A helical minibinder against a DUF4388 domain-containing protein

The site on this DUF4388 domain-containing protein from Gammaproteobacteria mixes nonpolar side chains with acidic and basic ones. The chemical problem is to cover the nonpolar surface without stripping water from charges that then find no partner. All structures and effects described here are computed, and none is measured.

The target sequence is MQKNLPYSQILDFLTELVDKQTTGTLFVHSESNRAITIALNRGRIHALYFGARRGRKAIPLISSITGGSYRLELSDLVEAFHDLPPTHEILNLLRNPQINNKPSPTVSSTSTSHIEAIEEEKKEILCQKLKSLLAEHVGPIAEIVFDDTAEEVGDFCSTPQLTQDLINKLSEEIDNPDEMEQFKDQAYVTLSKILHS

The starting binder sequence is SSEDDLVELTEELFSLLKESDKAKSIFRELFRKDYGDSDSSPYYKMYDFLFGNDDISDESVRDFLSSFSKKERSDLIQFVAFFLFVLYLLQ

Co-folded model of the target and the binder:
């Protein structure tokens, strides 16, 4: 019954605890036998553990589980206060896990009201430069690979994260790891210069 | 070369942060949000370099970067380049 619930249901319960401004300690036992501890005080998440990992480093690990069982203690049993994002952002990160372990700025969609979109002229220049760079590694199929990947990602110029997603997905089409990393370096350098011209 | 690219990017980011209090504030906020629990990662060392120096030169940047592995330098290229892109968008 409660022994193994899907991760989405565990998140729904955590969201409910936050919404109800619960004070307590949520213990989760994952299907892979990992211990998770989430400490709440009046709906604020102030400590996170994934085994021995704590704080911000626990967030991607918690978000990687497929499910588990949970138990709620109605006392806040954790005295530690971790340096964590605001609680609503923690919940958003847990629902939308990062696929890569690469550190990247999380310029999230929550900040998009002040972000200007890439100009259409500069978008076309970026596309041509990325196609040219990709062609150096995959040859004449580069345009097809680019167009298919761009369709999958969507409007990749609307946020920095989508632009990053595009570059990372394009790089996955390169079989040689050294060439893949070279392409990523070149693509990010190109990205840094597109707005500075 | 990738080493020359990282030197150029680092100098550019340093200049942007030095010239613009808005860029400085945004960079600190985003870095702390996404990298706040980093111990001695290359990203944290780059942050300390950018804010811990009043001025830099080509030689001082190359000396700083010489302490990193090839993989760490690649990660730093992607990091610095992406932050420059984000900072230009947010200004």
């Amino acid at each position: 019954m409660q022994k193994n619930l899907p991760y989405s249901q565990i998140l729904d319960f955590l969201t409910e605890l936050v919404d109800k401004q619960t004070t307590g300690t949520l213990f989760v036992h994952s299907e892979s036998n990992r211990a998770i501890t989430i400490a709440l005080n009046r709906g604020r998440i102030h400590a996170l553990y994934f085994g021995a990992r704590r704080g911000r480093k626990a967030i991607p690990l918690i978000s990687s589980i497929t499910g588990g069982s949970y138990r709620l203690e109605l006392s806040d049993l954790v005295e530690a206060f971790h340096d964590l994002p605001p609680t609503h952002e923690i919940l958003n990160l847990l629902r939308n896990p990062q696929i890569n372990n690469k550190p990247s700025p999380t310029v999230s969609s929550t900040s998009t009201s002040h972000i200007e979109a890439i100009e259409e002229e500069k978008k076309e220049i970026l596309c041509q430069k990325l196609k040219s760079l990709l062609a150096e590694h995959v040859g004449p199929i580069a345009e097809i690979v680019f167009d298919d990947t761009a369709e999958e990602v969507g409007d990749f110029c609307s946020t920095p994260q989508l632009t990053q997603d595009l570059i990372n997905k394009l790089s996955e089409e390169i079989d040689n790891p050294d060439e893949m990393e070279q392409f990523k370096d070149q693509a990010y350098v190109t990205l840094s210069k597109i707005l500075h011209s | 070369s990738s080493e020359d690219d990282l030197v150029e990017l680092t100098e550019e980011l340093f200049s942007l942060l030095k010239e613009s209090d808005k860029a400085k504030s945004i960079f600190r906020e985003l870095f702390r949000k996404d990298y706040g629990d980093s111990d001695s990662s290359p990203y944290y060392k780059m942050y300390d370099f950018l804010f811990g120096n009043d001025d830099i030169s080509d030689e001082s940047v190359r000396d700083f970067l010489s302490s990193f592995s090839k993989k760490e330098r690649s990660d730093l290229i992607q990091f610095v380049a992406f932050f420059l892109f984000v900072l230009y968008l947010l200004q």

The binder has 91 residues, so any higher number belongs to the target. Its fifth helix makes most of the starting contacts, running from the target's acidic E181 and D185, past Y188, to a nonpolar patch around P160, L191 and L195. Each trial is compared with the working design, the best so far.

In trial 1, introducing L30V and F82D into the binder sharply lowers its predicted affinity. L30 lies against the target's V107, and the F82 ring against P105, P160, Q164 and Y188. The variant cannot be placed reliably. A carboxylate in the ring's largely nonpolar niche is a plausible cause, though L30V may contribute. Neither mutation is kept.

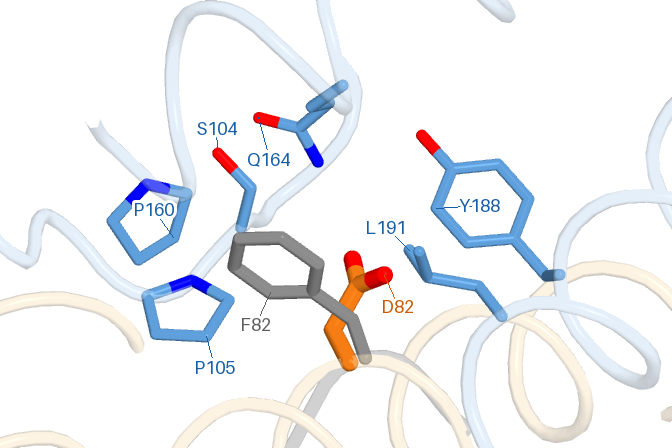
F82D laid onto the earlier pose near target P105, P160, Q164 and Y188, with the old side chain gray, the new one orange and target residues blue. Each close-up shows one of several predicted models, with close polar atoms joined by dashes; the text counts only contacts that most of the models share.

Binding-wise, the S41E, G52E and F85Y variant of trial 2 is predicted to be improved. Binder positions 41 and 52 make no steady contact before or after. At 85, tyrosine keeps the ring's contacts with P160, L191 and L195, and trades I118 and T163 for I194. It may settle better into this patch, but the two glutamates could also help indirectly. All three enter the working design.

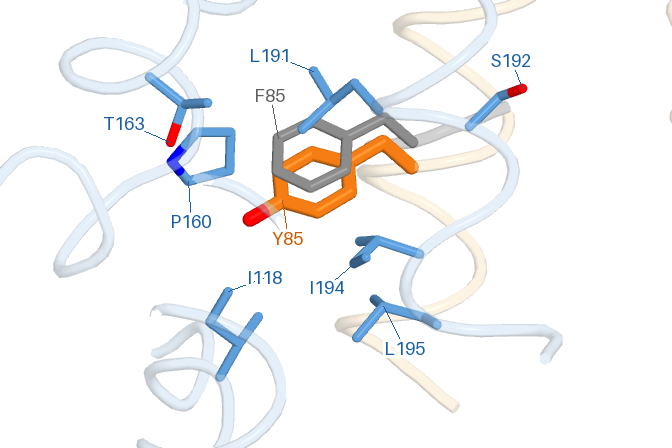
F85Y among target I118, P160, T163, L191, I194 and L195.

Trial 3 places F79N and A81L in the binder, giving what is likely a far poorer binder. No dependable pose emerges. A81 sits against the target's Y188, where leucine may be too bulky. F79 has no steady target contact, but could support the binder's own fold. Both mutations are discarded.

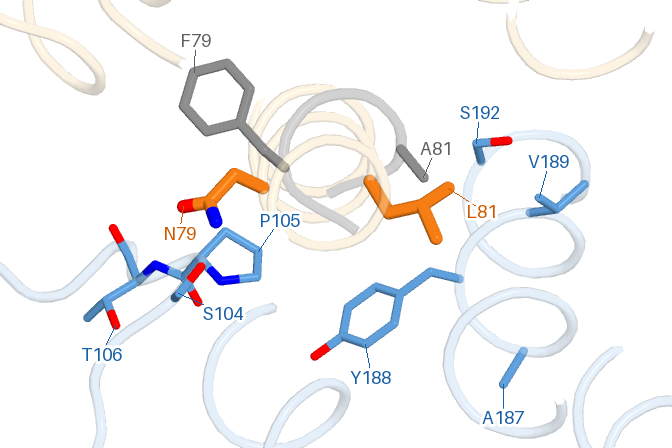
A81L and F79N laid onto the earlier pose, with target Y188, V189 and S192.

Within the binder, the Y35T, F82I and Y85N changes of trial 4 greatly decrease predicted affinity, leaving the placement uncertain. Y35 has no steady contact by now, whereas F82 and Y85 cover much of the target's nonpolar surface. Losing both rings probably removes too much packing, and the set is dropped.

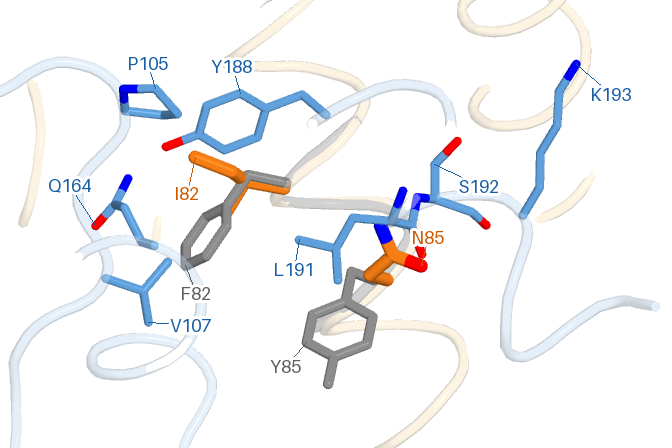
Y85N and F82I laid onto the earlier pose, with target Q164, Y188, L191 and S192.

Introducing K71N in trial 5 leaves predicted affinity about the same. K71 began in a salt bridge with the target's E181 but only grazes it in the working design. Asparagine makes no steady contact, and the pose shifts. So marginal a charge pair seems to be worth little. The working design retains lysine.

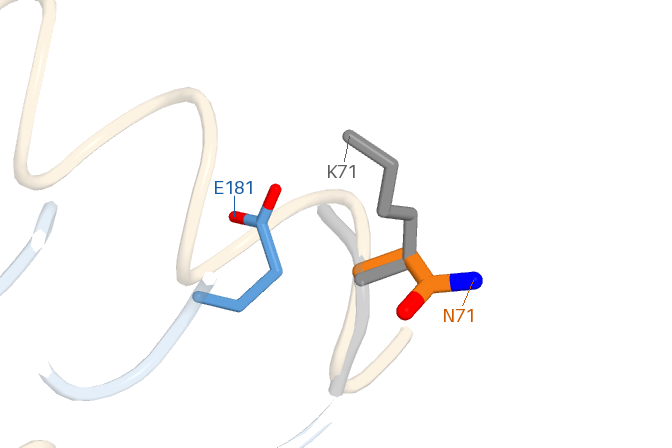
K71N beside target E181.

In trial 6, predicted binding of the S74R variant is severely impaired. The small S74 hydroxyl hydrogen-bonds to both E181 and D185 of the target, while the arginine variant finds no convincing pose. Positive charge ought to suit these acids, so the likelier difficulty is fitting a long side chain where serine reaches them at close range. Serine stays.

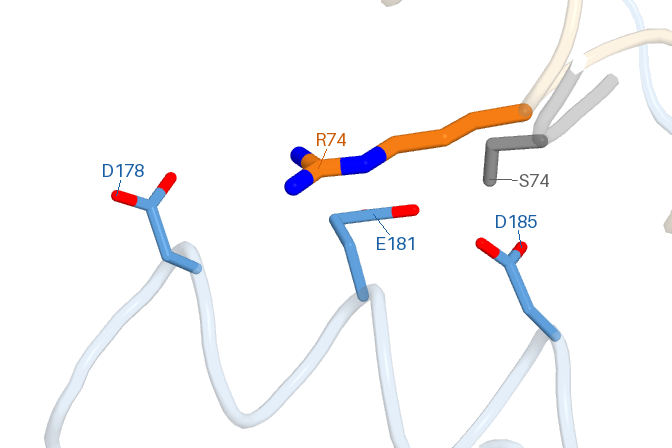
S74R near target D178, E181 and D185.

With Q78L, F82N, F83D and Y85I, trial 7 likely yields a much weaker binder, with no reliable position on the target. Leucine cannot make Q78's hydrogen bonds to E181 and D185, the rings at 82 and 85 disappear, and a charge replaces F83, which has no steady target contact. Any of these could be harmful, and none is kept.

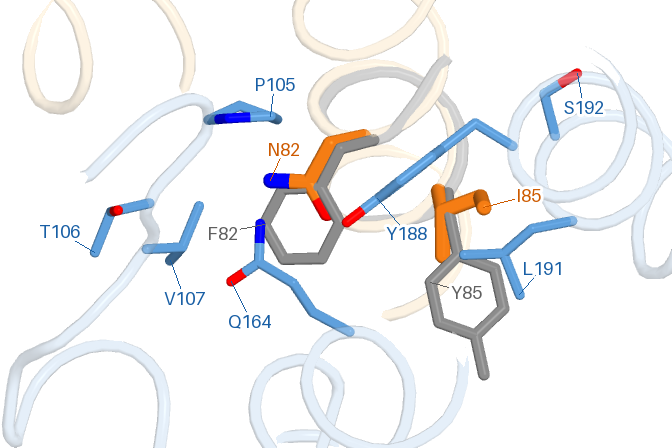
F82N and Y85I laid onto the earlier pose, with target Q164, Y188, L191 and S192.

The E12R, Q78D and L89I changes of trial 8 decrease predicted affinity by a wide margin. In the working design, E12 hydrogen-bonds to the target's H196, Q78 to its two acids, and L89 rests on P160 and L195. The variant's pose is unresolved. Aspartate facing acids is an obvious suspect, but this trial cannot separate the three, and all are rejected.

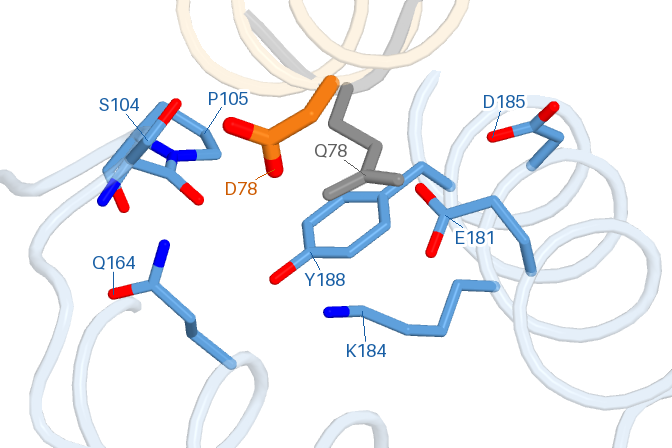
Q78D laid onto the earlier pose, with target E181, K184, D185 and Y188.

Introducing S74H, I77W, Q78M and Y88L in trial 9 lowers predicted affinity steeply, and no trustworthy complex forms. The first three positions all touch the target's D185, and Y88 lies on L195 and H196. Added bulk at 74 and 77 may crowd the acidic patch just as methionine removes Q78's hydrogen bonds. The working design is unchanged.

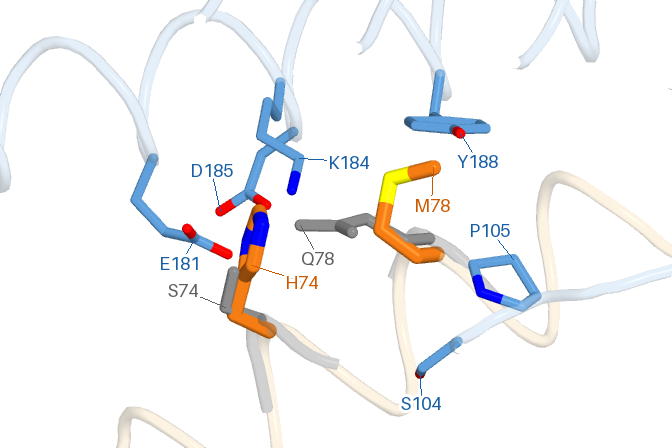
Q78M and S74H laid onto the earlier pose, with target E181, K184, D185 and Y188.

Trial 10 tests Q78D alone, and predicted binding is badly impaired, again without a settled pose. Glutamine donates hydrogen bonds to the target's E181 and D185 and lies along K184 and Y188. Aspartate is shorter, cannot donate when ionized, and probably repels both acids. This discarded mutation could by itself account for trial 8.

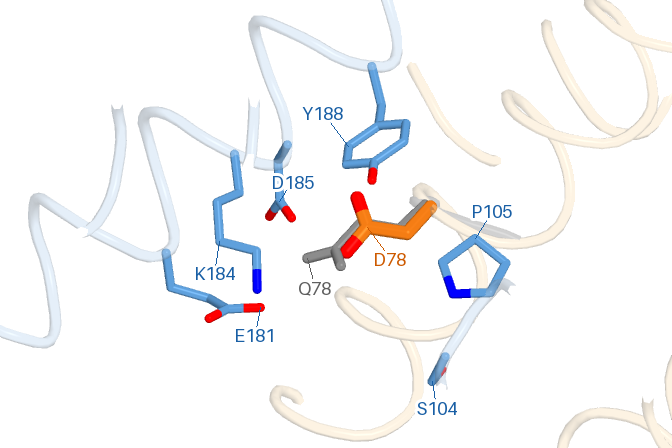
Q78D alone, laid onto the earlier pose near target E181, K184, D185 and Y188.

Y88R in trial 11 gives what is likely a better binder. Like tyrosine, arginine lies against the target's L195 and H196, but in a shifted pose it adds a hydrogen bond to the backbone of S192. Its long chain apparently preserves the packing while its tip reaches a carbonyl. Y88R joins the working design.

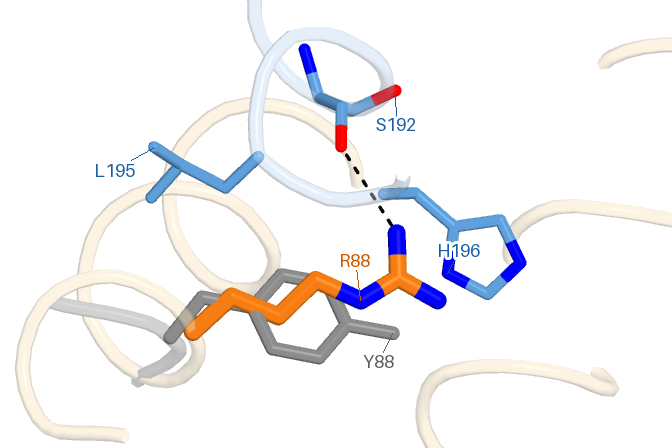
Y88R with target S192, L195 and H196.

In trial 12, the D5S, E12S and Y85F changes markedly decrease predicted affinity. The pose shifts, and serine loses D5's contact with the target's V189. Position 12 has no steady contact either way. Phenylalanine keeps all of Y85's partners and adds I118 and T163, so the contacts do not readily explain so large a loss. The mutations are set aside.

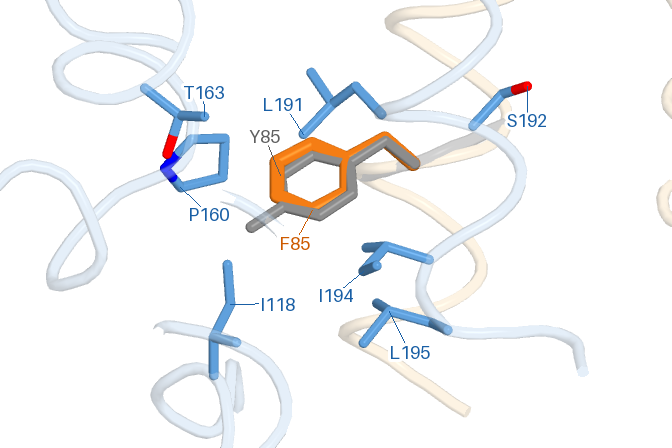
Y85F, with the old binder laid onto the new pose, among target I118, P160, T163, L191, I194 and L195.

Introducing M46Q, S67K and Y85F in trial 13 also lowers predicted affinity greatly, this time leaving no credible pose. Neither M46 nor S67 steadily touches the target. Y85F is common to this loss and the previous one, which suggests that the hydroxyl matters, although neither trial isolates it. Tyrosine remains.

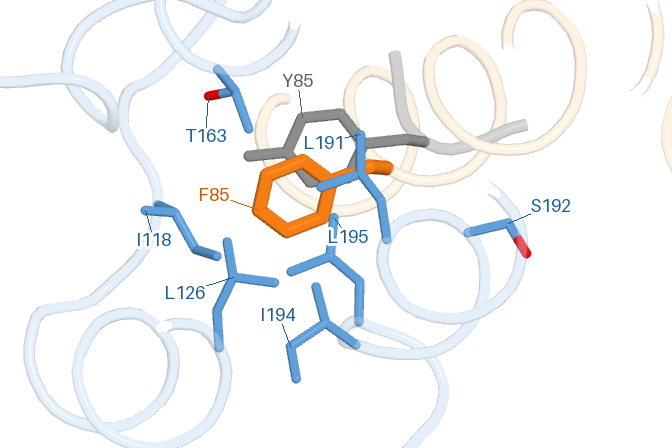
Y85F laid onto the earlier pose, with target I118, T163, L191, I194 and L195.

Binding-wise, the Q78R and A81G variant of trial 14 is expected to be improved. Arginine keeps glutamine's packing on K184 and Y188, forms salt bridges with E181 and D185, and hydrogen-bonds to the E181 backbone. These gains plausibly outweigh its nearness to the positive K184. Glycine only brushes Y188, where alanine packed, and may allow a closer approach. As the pose shifts, binder L9 meets V189 and S192, S74 loses its bond to E181, and D75 is no longer near that like charge. Both mutations are carried forward, with the credit undivided.

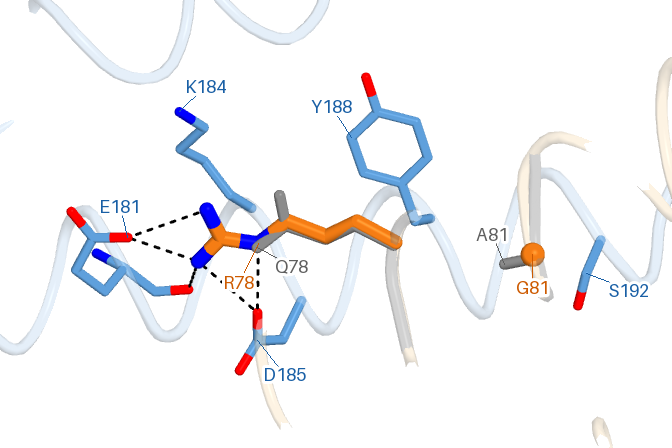
Q78R and A81G, with the old binder laid onto the new pose, near target E181, K184, D185, Y188 and S192.

Trial 15 combines L9I, R32Y, S69D and L90N, and the result is likely a better binder. The pose shifts again. Position 9 goes from packing on V189 and S192 to skimming S192, and position 90 from packing on I115 to skimming H114 and I115. Positions 32 and 69 have no steady contact before or after. These thinner contacts do not explain the gain. All four enter the working design.

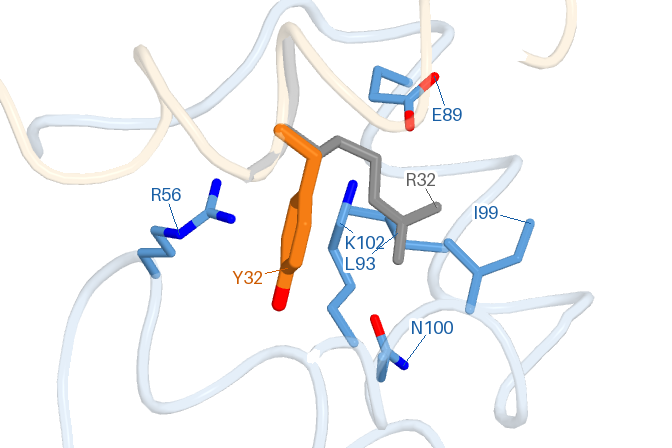
R32Y, with the old binder laid onto the new pose, and target R56, E89, L93, I99, N100 and K102.

The R78Y and L89V changes of trial 16 decrease predicted affinity drastically, and the binder adopts a different pose. Tyrosine abandons the acids, hydrogen-bonds to T163 and packs around P160, Y188, L191 and L195. Valine gives up leucine's hold on P160 and L195 and scarcely reaches E116. The new contacts apparently cannot replace the lost salt bridges and packing, and neither mutation is kept.

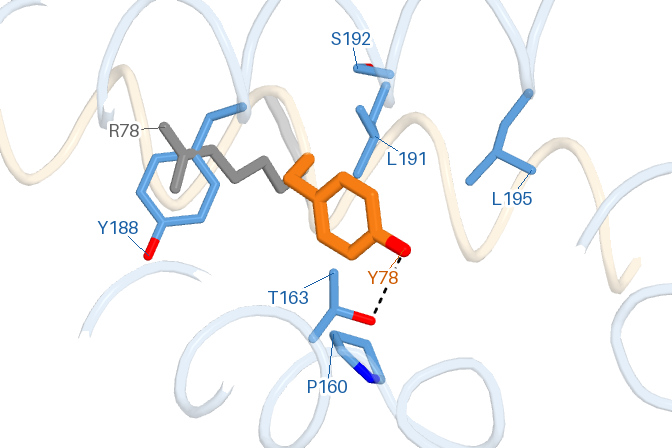
R78Y, with the old binder laid onto the new pose, among target P160, T163, Y188, L191, S192 and L195.

Introducing F82I alone in trial 17 strongly lowers predicted affinity. Isoleucine still touches Q164 and Y188 but no longer reaches P160. In the shifted pose, binder Y85 loses I194, V86 loses P160, I9 packs on V189 and S192, and D5 replaces E8 in the salt bridge to K193. Nonpolar character alone seems insufficient, with the ring's reach needed to seat the helix. Phenylalanine stays.

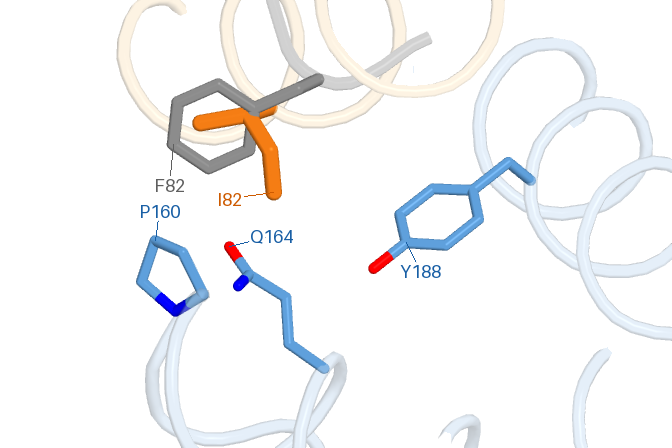
F82I, with the old binder laid onto the new pose, beside target P160, Q164 and Y188.

In trial 18, predicted binding of the Y32K, Y47R, E52D and L89Q variant is heavily impaired, and its pose is indeterminate. Binder Y47 by now rests on the target's P86 and H88, and L89 on P160 and L195, while positions 32 and 52 make no steady contact. Putting strongly polar groups at both packing sites may be responsible. The set is rejected.

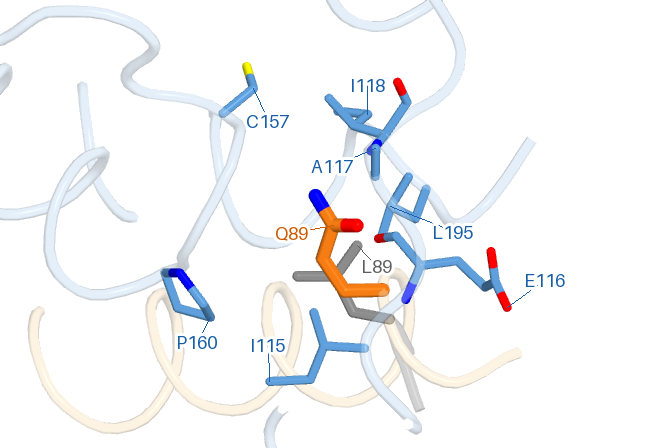
L89Q laid onto the earlier pose, with target I115, I118, P160 and L195.

The best design is that of trial 15, carrying L9I, R32Y, S41E, G52E, S69D, Q78R, A81G, F85Y, Y88R and L90N. It is predicted to bind far better than the starting design, with a confidently modelled interface.

Its sequence is SSEDDLVEITEELFSLLKESDKAKSIFRELFYKDYGDSDSEPYYKMYDFLFENDDISDESVRDFLSSFDKKERSDLIRFVGFFLYVLRLNQ

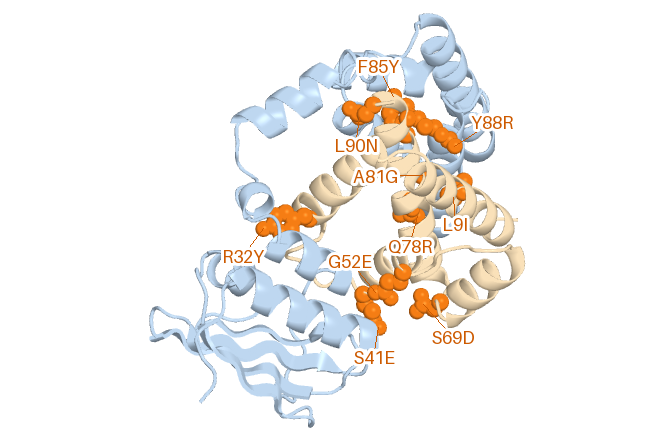
The final complex, with the target pale blue, the binder pale orange and side chains that differ from the start as orange spheres.

The predictions favor a helix that matches each part of this target in turn. At the acidic E181 and D185, they favor a small hydrogen-bond donor at binder position 74 and a long one at 78, with arginine in the best design. Bulk at 74 and negative charge at 78 are to be avoided. Against the target's Y188, they favor a small residue at 81, though this is never tested alone, and phenylalanine at 82, which reaches P160 as isoleucine does not.

On the patch around the target's P160, L191 and L195, they favor tyrosine at binder position 85 and leucine at 89, both on evidence from combined mutations. Arginine at 88 adds a bond to the target's S192 backbone while keeping its packing. Binder D5, E8, Y47 and D48 supply outlying contacts of untested individual worth, and lysine at 71 appears dispensable. Throughout, the modelled site prefers side chains of the right size and reach as well as suitable charge.